Substitutions in a minibinder against the cell division protein ZapA

Target, ZapA from Gammaproteobacteria: MSKAQSTTVTVKILDREFQVACPENEVDELNASAQELDKRMRTTQSSANIVGLERIAVMTALNITHEYLGIKGKSDEVESLSDGKLAELTTRLSKVIASQKKRTG

Starting binder: MDRDDLREILRELARIAARDGFGPSFYFELPRGPGDDGDERLVAGAFGLAMNLIRAIKSPEAFRELMKALREQS

Modelled complex:
């Protein structure tokens, strides 16, 4: 028996439910993070006119990674390794998004 | 296909975040059950990464503690 146990929290993002294992004392932070993620995904979906939950989720994660590294980039080591890779990933993702929505096969 | 590209992109994002910001996600979990394996797993991975990064961005103290834990791990 332990004093802090994991629980399963259901979060809802873009109208889909996901179950996440979470220590009981972190449920509020988990829910807040999920709400913020949902807001960002809705913004990404509308701004880029992206179709498909997978593409929206990955684009949103890339955008947040970019923000995170921008905050860290003031220490410079993270920025040097990650800038080239992020630019490459952004280009690849943009091509995937463009092909799935504008092309007729 | 496009899904394989998405998986590779996500994998690289996770490596970037883990390497430089805050190692493994301490509450990040894949969804239970098989469902649409490609869709659910990819989406859950992206959500977990994004939620961890949101926490790191919003709470510099939690971020600092995560980085400290990463350095203690070889």
């Amino acid at each position: 028996m332990s004093k802090a146990q994991s629980t399963t929290v259901t979060v809802k993002i873009l109208d889909r439910e996901f179950q996440v294992a979470c220590p009981e004392n972190e449920v509020d932070e988990l829910n807040a993070s999920a709400q913020e993620l949902d807001k960002r995904m809705r913004t990404t979906q509308s701004s880029a006119n992206i179709v498909g939950l997978e593409r929206i989720a990955v684009m949103t994660a890339l955008n947040i990674t970019h923000e995170y590294l921008g905050i860290k980039g003031k220490s410079d080591e993270v920025e040097s390794l990650s800038d080239g890779k992020l630019a490459e990933l952004t280009t690849r993702l943009s091509k995937v998004i463009a092909s799935q929505k504008k092309r007729t096969g | 296909m496009d899904r394989d590209d998405l998986r590779e992109i996500l994998r690289e994002l996770a490596r970037i975040a883990a390497r430089d910001g805050f190692g493994p996600s301490f509450y990040f979990e894949l969804p239970r059950g098989p469902g649409d394996d490609g869709d659910e797993r990819l989406v859950a991975g992206a959500f977990g990464l994004a939620m961890n990064l949101i926490r790191a961005i919003k709470s510099p103290e939690a971020f600092r503690e995560l980085m400290k834990a990463l350095r203690e791990q070889s």

All structures and outcomes described here were predicted by computation and judged at the binding interface; none was measured.

1. Two substitutions were made in the binder: leucine 6 to asparagine and glutamate 8 to valine. The predicted outcome was a large decline in binding. Leu6 had packed against target Glu54, Arg55, Val58 and Val96, whereas the polar asparagine kept only Glu54 and Val58. Valine could not preserve the salt bridge to target Arg92, and binder Arg3 lost its bridge to target Glu54. Both hydrophobic and charged contacts had probably mattered.

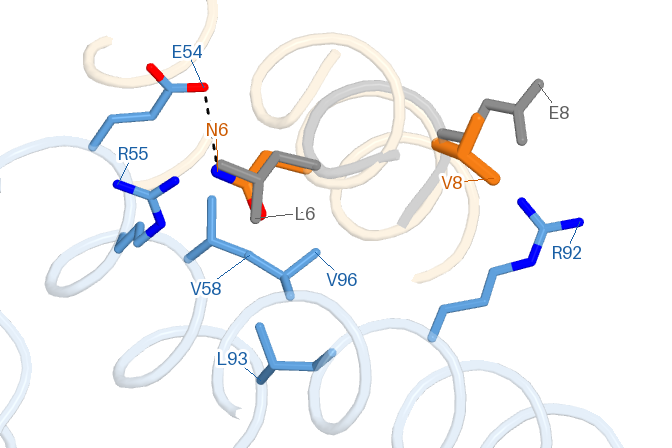
Leucine 6 to asparagine and glutamate 8 to valine near target Val58, Arg92 and Val96, with old side chains gray, new ones orange and target residues blue. The close-ups each come from a single predicted structure, whose polar contacts are dashed; the description keeps to bonds found in a majority of the models.

2. With alanine 46 to leucine and arginine 55 to lysine, the modelled interface became much weaker. In the binder's second helix, Ala46 had lain against target Ala57 and Val58, and Arg55 had formed salt bridges with target Glu26 and Glu29. The candidate could not be placed reliably, so crowding by leucine and the shorter reach of lysine remained only possible explanations.

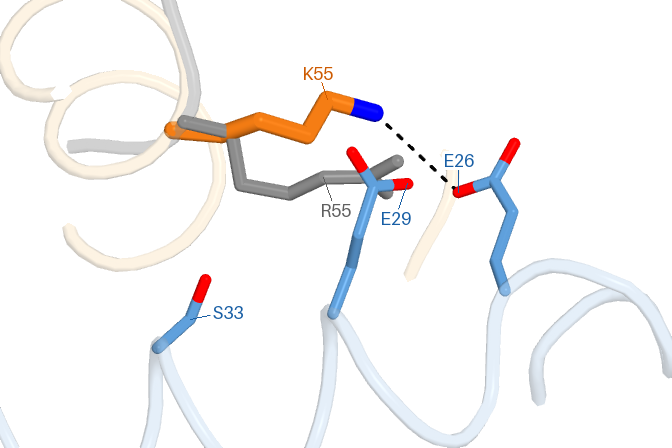
Arginine 55 to lysine, with target Glu26, Glu29 and Ser33.

3. The candidate carrying glutamate 29 to glutamine and phenylalanine 63 to tyrosine matched the parent sequence in predicted binding. Binder residue 29, in the loop, merely grazed target Ala21 before and Gln19 afterward. Tyr63 gained packing against target Ile71, while binder Arg55 lost its packing against target Glu29. These small exchanges were not carried forward.

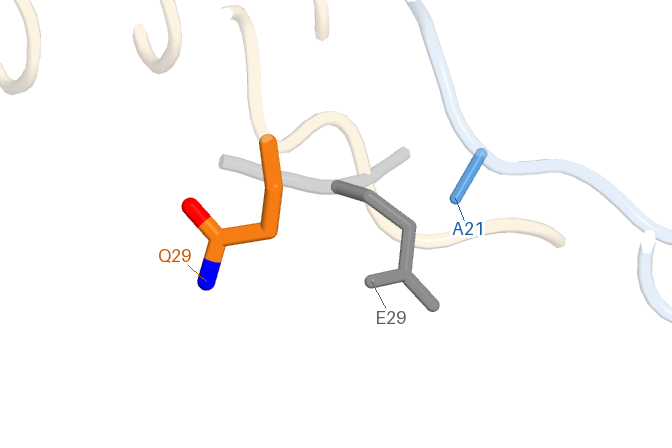
Glutamate 29 to glutamine, with target Ala21.

4. Changing isoleucine 9 to methionine and leucine 13 to aspartate sharply decreased the predicted affinity. In the first helix, Ile9 had packed against target Val58, Leu89, Arg92 and Leu93, and Leu13 against target Ala61, Leu62, Thr65 and Leu89. No dependable bound structure emerged. Burying a charge on this largely hydrophobic surface would be costly, although the methionine may also have contributed.

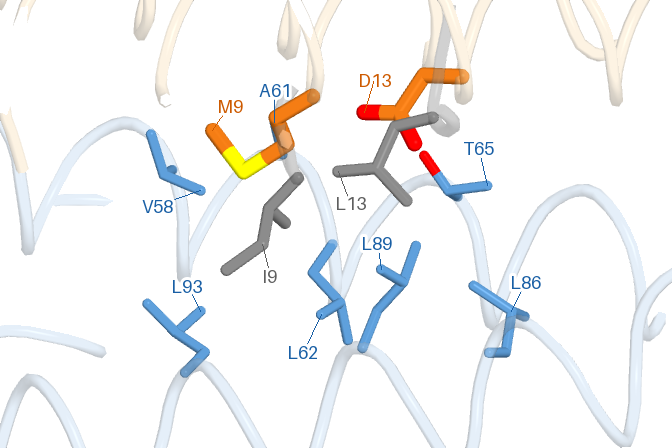
Isoleucine 9 to methionine and leucine 13 to aspartate, laid onto the earlier design's pose near target Val58, Leu62 and Leu89.

5. As a result of leucine 13 to tryptophan and phenylalanine 22 to glutamine, computed affinity fell steeply. The binder's position on the target was again uncertain. Tryptophan may have been too bulky for the space that leucine filled, and glutamine removed an aromatic ring that had rested on target Tyr68.

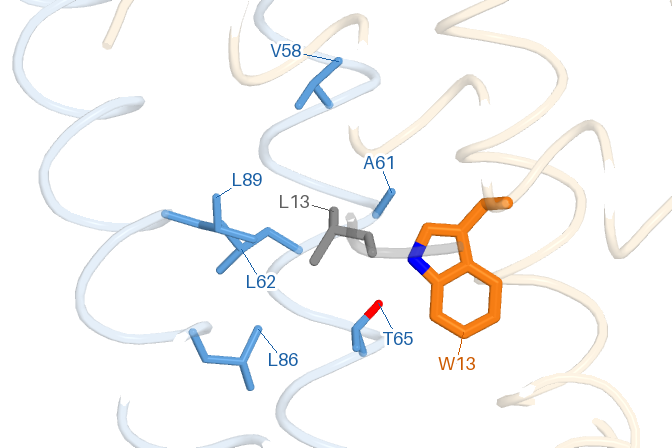
Leucine 13 to tryptophan, laid onto the earlier design's pose near target Ala61, Leu62, Thr65 and Leu89.

6. When aspartate 20 was changed to asparagine and methionine 51 to alanine, predicted binding held. Asp20 had only brushed the target, but Asn20 made a backbone hydrogen bond to target Tyr68 and packed against Leu69. Alanine gave up most of methionine's packing on target Leu30, Ser33, Ala34 and Leu37. Gains, including new contacts from binder Phe22 and Phe28, may have offset this loss. The parent sequence was retained.

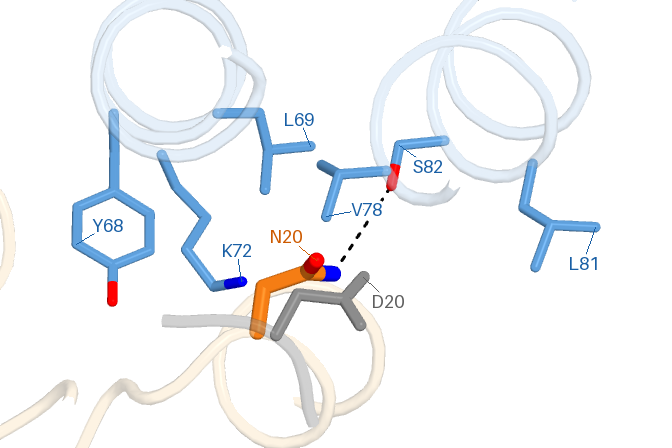
Aspartate 20 to asparagine, near target Tyr68, Leu69 and Lys72.

7. The next substitutions were aspartate 2 to glutamate and leucine 42 to isoleucine. The predicted outcome was essentially no change. Glu2 kept the salt bridge to target Arg55 and packed on Gln100 instead of Val96. Ile42 still touched target Glu54, though no longer Val58. Preserving charge and hydrophobic character seemed sufficient, but neither substitution was kept.

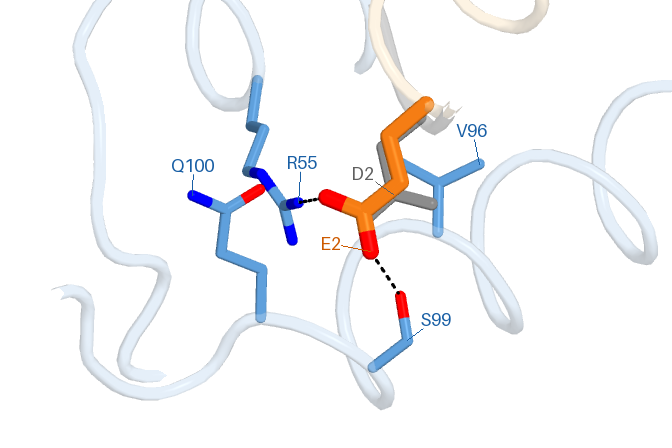
Aspartate 2 to glutamate, near target Arg55, Val96 and Gln100.

8. With aspartate 20 to glutamate and alanine 46 to valine, the modelled interface became weaker. The longer Glu20 formed a salt bridge with target Lys72, and Val46 kept alanine's partners, target Ala57 and Val58. However, binder Leu42 lost target Val58 and binder Ile16 lost target Leu69. The added bulk at position 46 may have disturbed the fit of the helices.

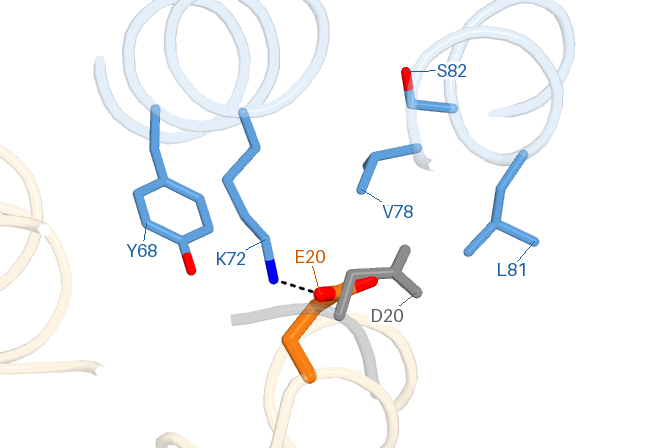
Aspartate 20 to glutamate, near target Tyr68 and Lys72.

9. The candidate with leucine 13 to glutamine and phenylalanine 47 to leucine fell short of the parent sequence in predicted binding. Gln13 kept target Ala61 and Leu62 but lost Thr65 and Leu89. Leu47 retained target Phe18, Leu37 and Met41 but lost Ile13 and Ala57. Both sites were thus less fully packed, and position 13 again appeared to prefer a medium-sized hydrophobic residue.

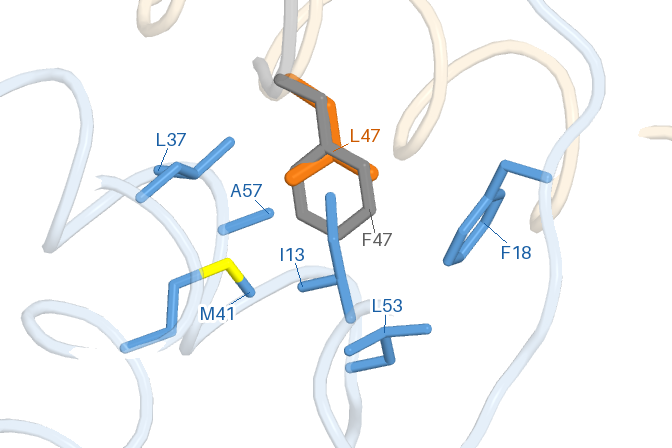
Phenylalanine 47 to leucine, near target Ile13, Phe18, Leu37 and Met41.

10. Changing arginine 3 to histidine and leucine 53 to isoleucine decreased the predicted affinity. His3 offered only a hydrogen bond to target Glu54, where arginine had supplied packing and a salt bridge. Ile53 touched the same target residues as leucine: Ile64, Thr65 and Tyr68. The lost charge pair was the more visible cause, though isoleucine's different branching could also have mattered.

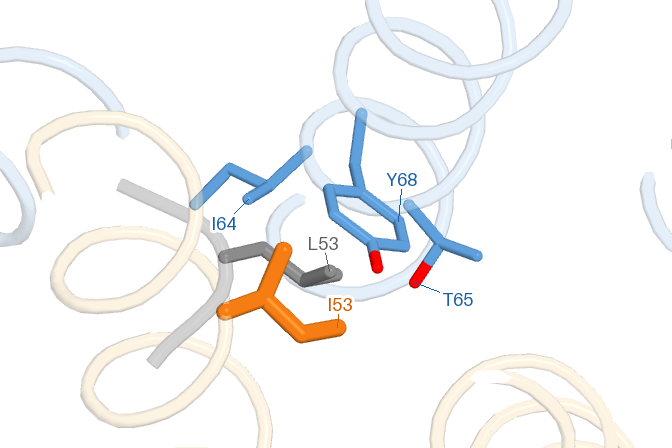
Leucine 53 to isoleucine, with target Ile64, Thr65 and Tyr68.

11. As a result of phenylalanine 47 to methionine and proline 60 to isoleucine, computed affinity increased. The flexible Met47 kept target Ile13, Phe18, Leu37 and Met41, losing only Ala57. Pro60 had made no consistent contact, whereas Ile60 packed against target Tyr68, Ile71 and Lys72. Binder Arg64 also gained packing and a hydrogen bond to the backbone of target Ile71, although binder Phe22 left Tyr68. Extending the second helix's contact surface plausibly helped, but neither substitution was tested alone. This candidate became the parent sequence.

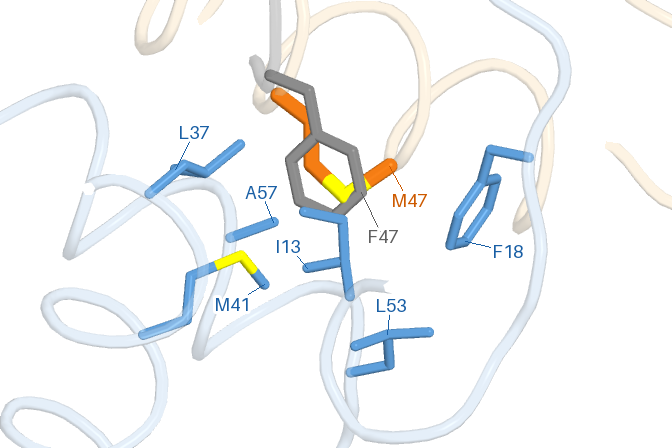
Phenylalanine 47 to methionine, near target Ile13, Phe18, Leu37 and Met41.

12. When leucine 6 was changed to valine and glutamate 29 to threonine, predicted binding worsened. The shorter Val6 reached only target Val58, and binder Asp2 lost its contacts with target Arg55, Val96 and Ser99. Binder Glu29 now lay against a target strand; threonine kept its backbone pairing with target Gln19 but lost a hydrogen bond to Thr8. Together with the earlier asparagine, the valine suggested that position 6 needed leucine's length as well as its hydrophobicity.

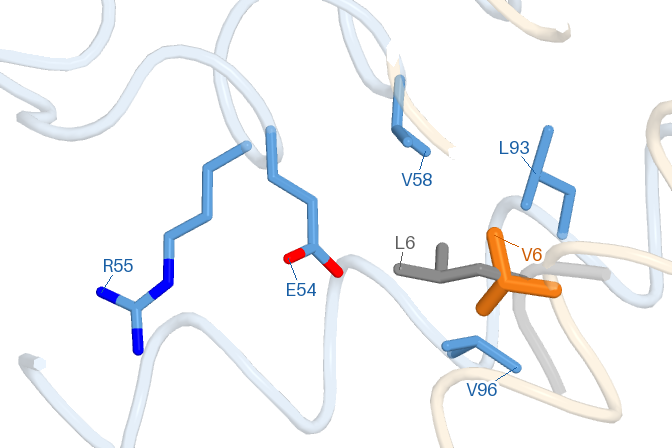
Leucine 6 to valine, near target Glu54, Arg55, Val58 and Val96.

13. Glutamate 61 was changed to glutamine and arginine 64 to phenylalanine. Predicted binding stayed about the same. Gln61 packed against target Ile71 as glutamate had. Phe64 exchanged arginine's hydrogen bonds to target Ile71 and Ser75 for packing on Lys74 and Ser75, while still touching Ile71. This edge seemed to accept either kind of contact, and the parent sequence was retained.

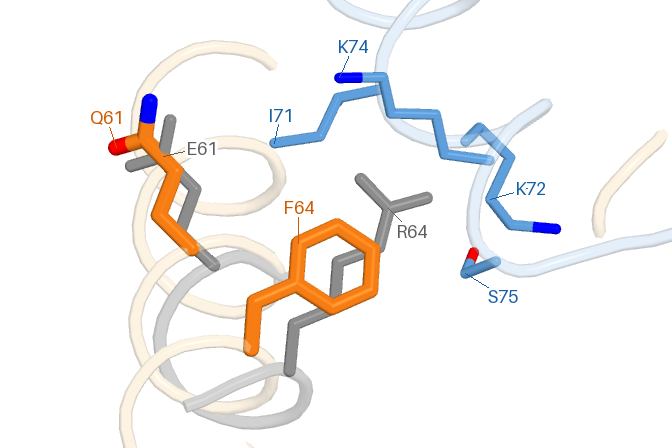
Glutamate 61 to glutamine and arginine 64 to phenylalanine, near target Ile71, Lys74 and Ser75.

14. With aspartate 39 to arginine and valine 43 to isoleucine, the modelled interface became stronger. Asp39 had sat beside the like-charged target Glu54. Arginine turned that repulsion into a salt bridge, although it lay near the positive target Arg16. Ile43 kept valine's partners, target Leu53 and Glu54, with a slightly larger side chain, and binder Asp5, Arg19 and Asp20 gained polar contacts. Charge reversal was the likelier explanation, though it was not isolated. Both substitutions entered the parent sequence.

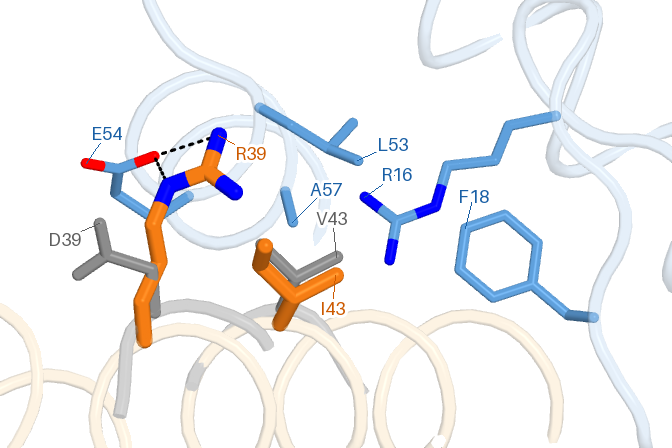
Aspartate 39 to arginine and valine 43 to isoleucine, near target Arg16, Leu53 and Glu54.

15. The candidate with alanine 46 to leucine and arginine 55 to tyrosine was predicted to bind less well than the parent sequence. Leu46 added contact with target Ala61. Tyr55 hydrogen-bonded to target Glu26 and touched Glu29 and Ala87, but could not replace arginine's salt bridges. Binder Asp2 and Asp5 also lost target Val96, suggesting that the binder had shifted.

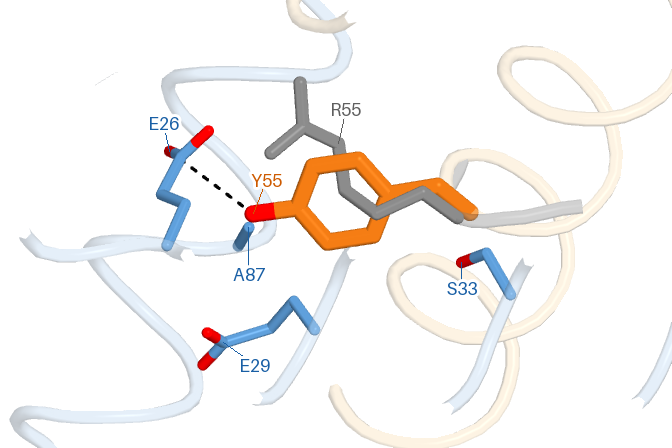
Arginine 55 to tyrosine, with the old binder laid onto the new pose near target Glu26, Glu29 and Ala87.

16. Changing aspartate 20 to serine and tyrosine 27 to glutamate lowered the predicted affinity. Ser20 escaped the like charge of target Glu79 and touched Tyr68, but lost its packing and backbone hydrogen bond with Lys72. Glu27 preserved the backbone pairing with target Ala21. Binder Ser25 and Met51 lost target Pro23 and Val20, respectively, so the fit along the target strand may have loosened.

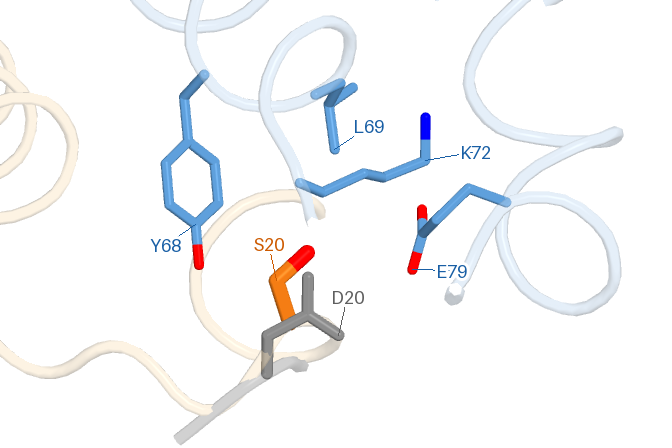
Aspartate 20 to serine, near target Tyr68, Lys72 and Glu79.

17. As a result of alanine 46 to phenylalanine and methionine 51 to tyrosine, computed affinity dropped greatly. Phe46 additionally reached target Ala61, but Tyr51 lost target Val20, Ala34 and Leu37, and binder Leu6 lost target Arg55 and Val58. The rigid rings probably held the surfaces apart, since alanine had been tolerated at position 51 and every enlargement at position 46 had accompanied a decline.

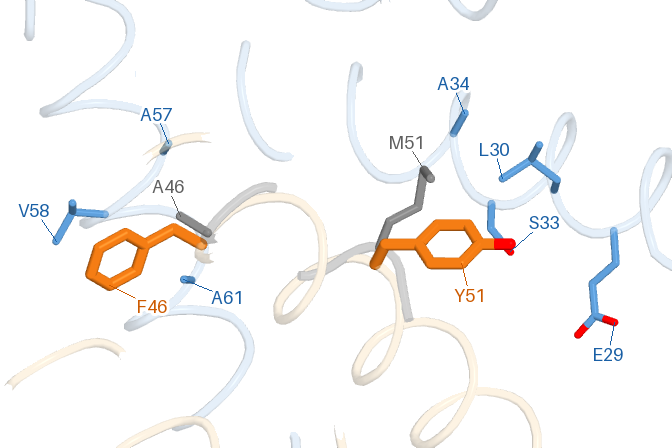
Alanine 46 to phenylalanine and methionine 51 to tyrosine, near target Leu30, Ser33, Ala57 and Val58.

18. When leucine 42 was changed to glycine and isoleucine 43 to methionine, predicted binding worsened greatly. Gly42 lost target Val58 and scarcely met Glu54, while Met43 kept target Leu53 and Glu54 and added Phe18. Isoleucine had been tolerated at position 42 without touching Val58, so the damage may have come from removing the side chain altogether or from glycine destabilizing the helix.

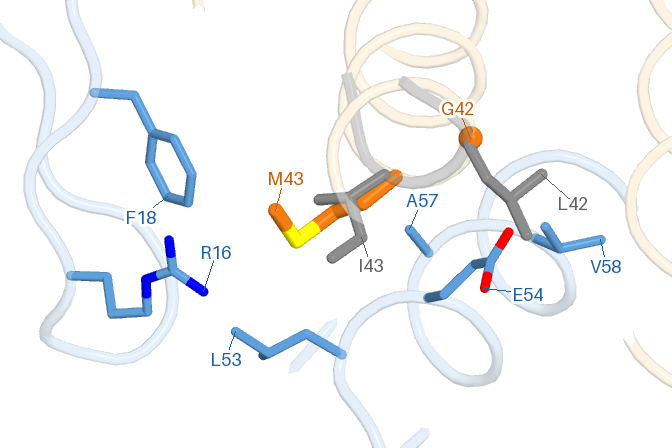
Leucine 42 to glycine and isoleucine 43 to methionine, near target Phe18, Glu54 and Val58.

The best design was candidate 14, which combined aspartate 39 to arginine, valine 43 to isoleucine, phenylalanine 47 to methionine and proline 60 to isoleucine. Its interface was confidently modelled, and it was predicted to bind far better than the starting binder.

Final binder: MDRDDLREILRELARIAARDGFGPSFYFELPRGPGDDGRERLIAGAMGLAMNLIRAIKSIEAFRELMKALREQS

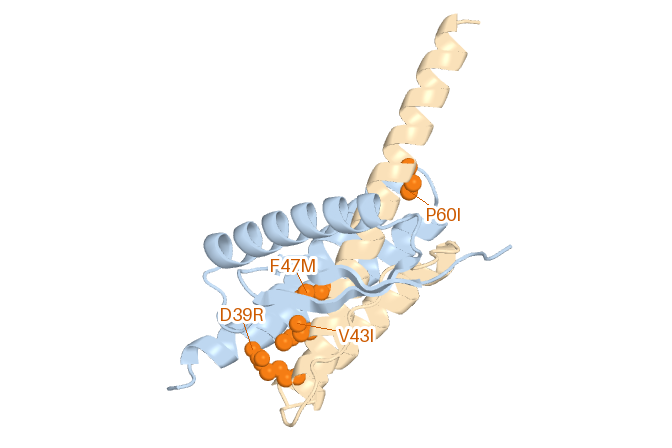
The final complex, with the target pale blue, the binder pale orange and the side chains that differ from the start as orange spheres.

Against ZapA, the predictions favored two helices bearing medium-sized hydrophobic side chains, with the intervening loop paired to target Gln19 and Ala21. Binder Leu6, Ile9 and Leu13 covered the surface around target Val58, Leu62, Leu89 and Val96. In the second helix, the preferred residues were leucine or isoleucine at 42, isoleucine at 43, a small alanine at 46 against target Ala57 and Val58, and methionine at 47 against target Phe18, Leu37 and Met41. Binder Leu53, Ile57 and Ile60 extended this packing to target Tyr68 and its neighbors.

Around this core, the predictions favored complementary charges: binder arginines at 3 and 39 near target Glu54, arginine at 55 facing target Glu26 and Glu29, and acidic residues at 2, 5 and 8 facing target Arg55 and Arg92. They disfavored shorter or polar residues at binder position 6, polar or very bulky ones at 13, glycine at 42, enlargement at 46 and tyrosine at 51. Because the substitutions were always made in pairs, each of these preferences remained an inference.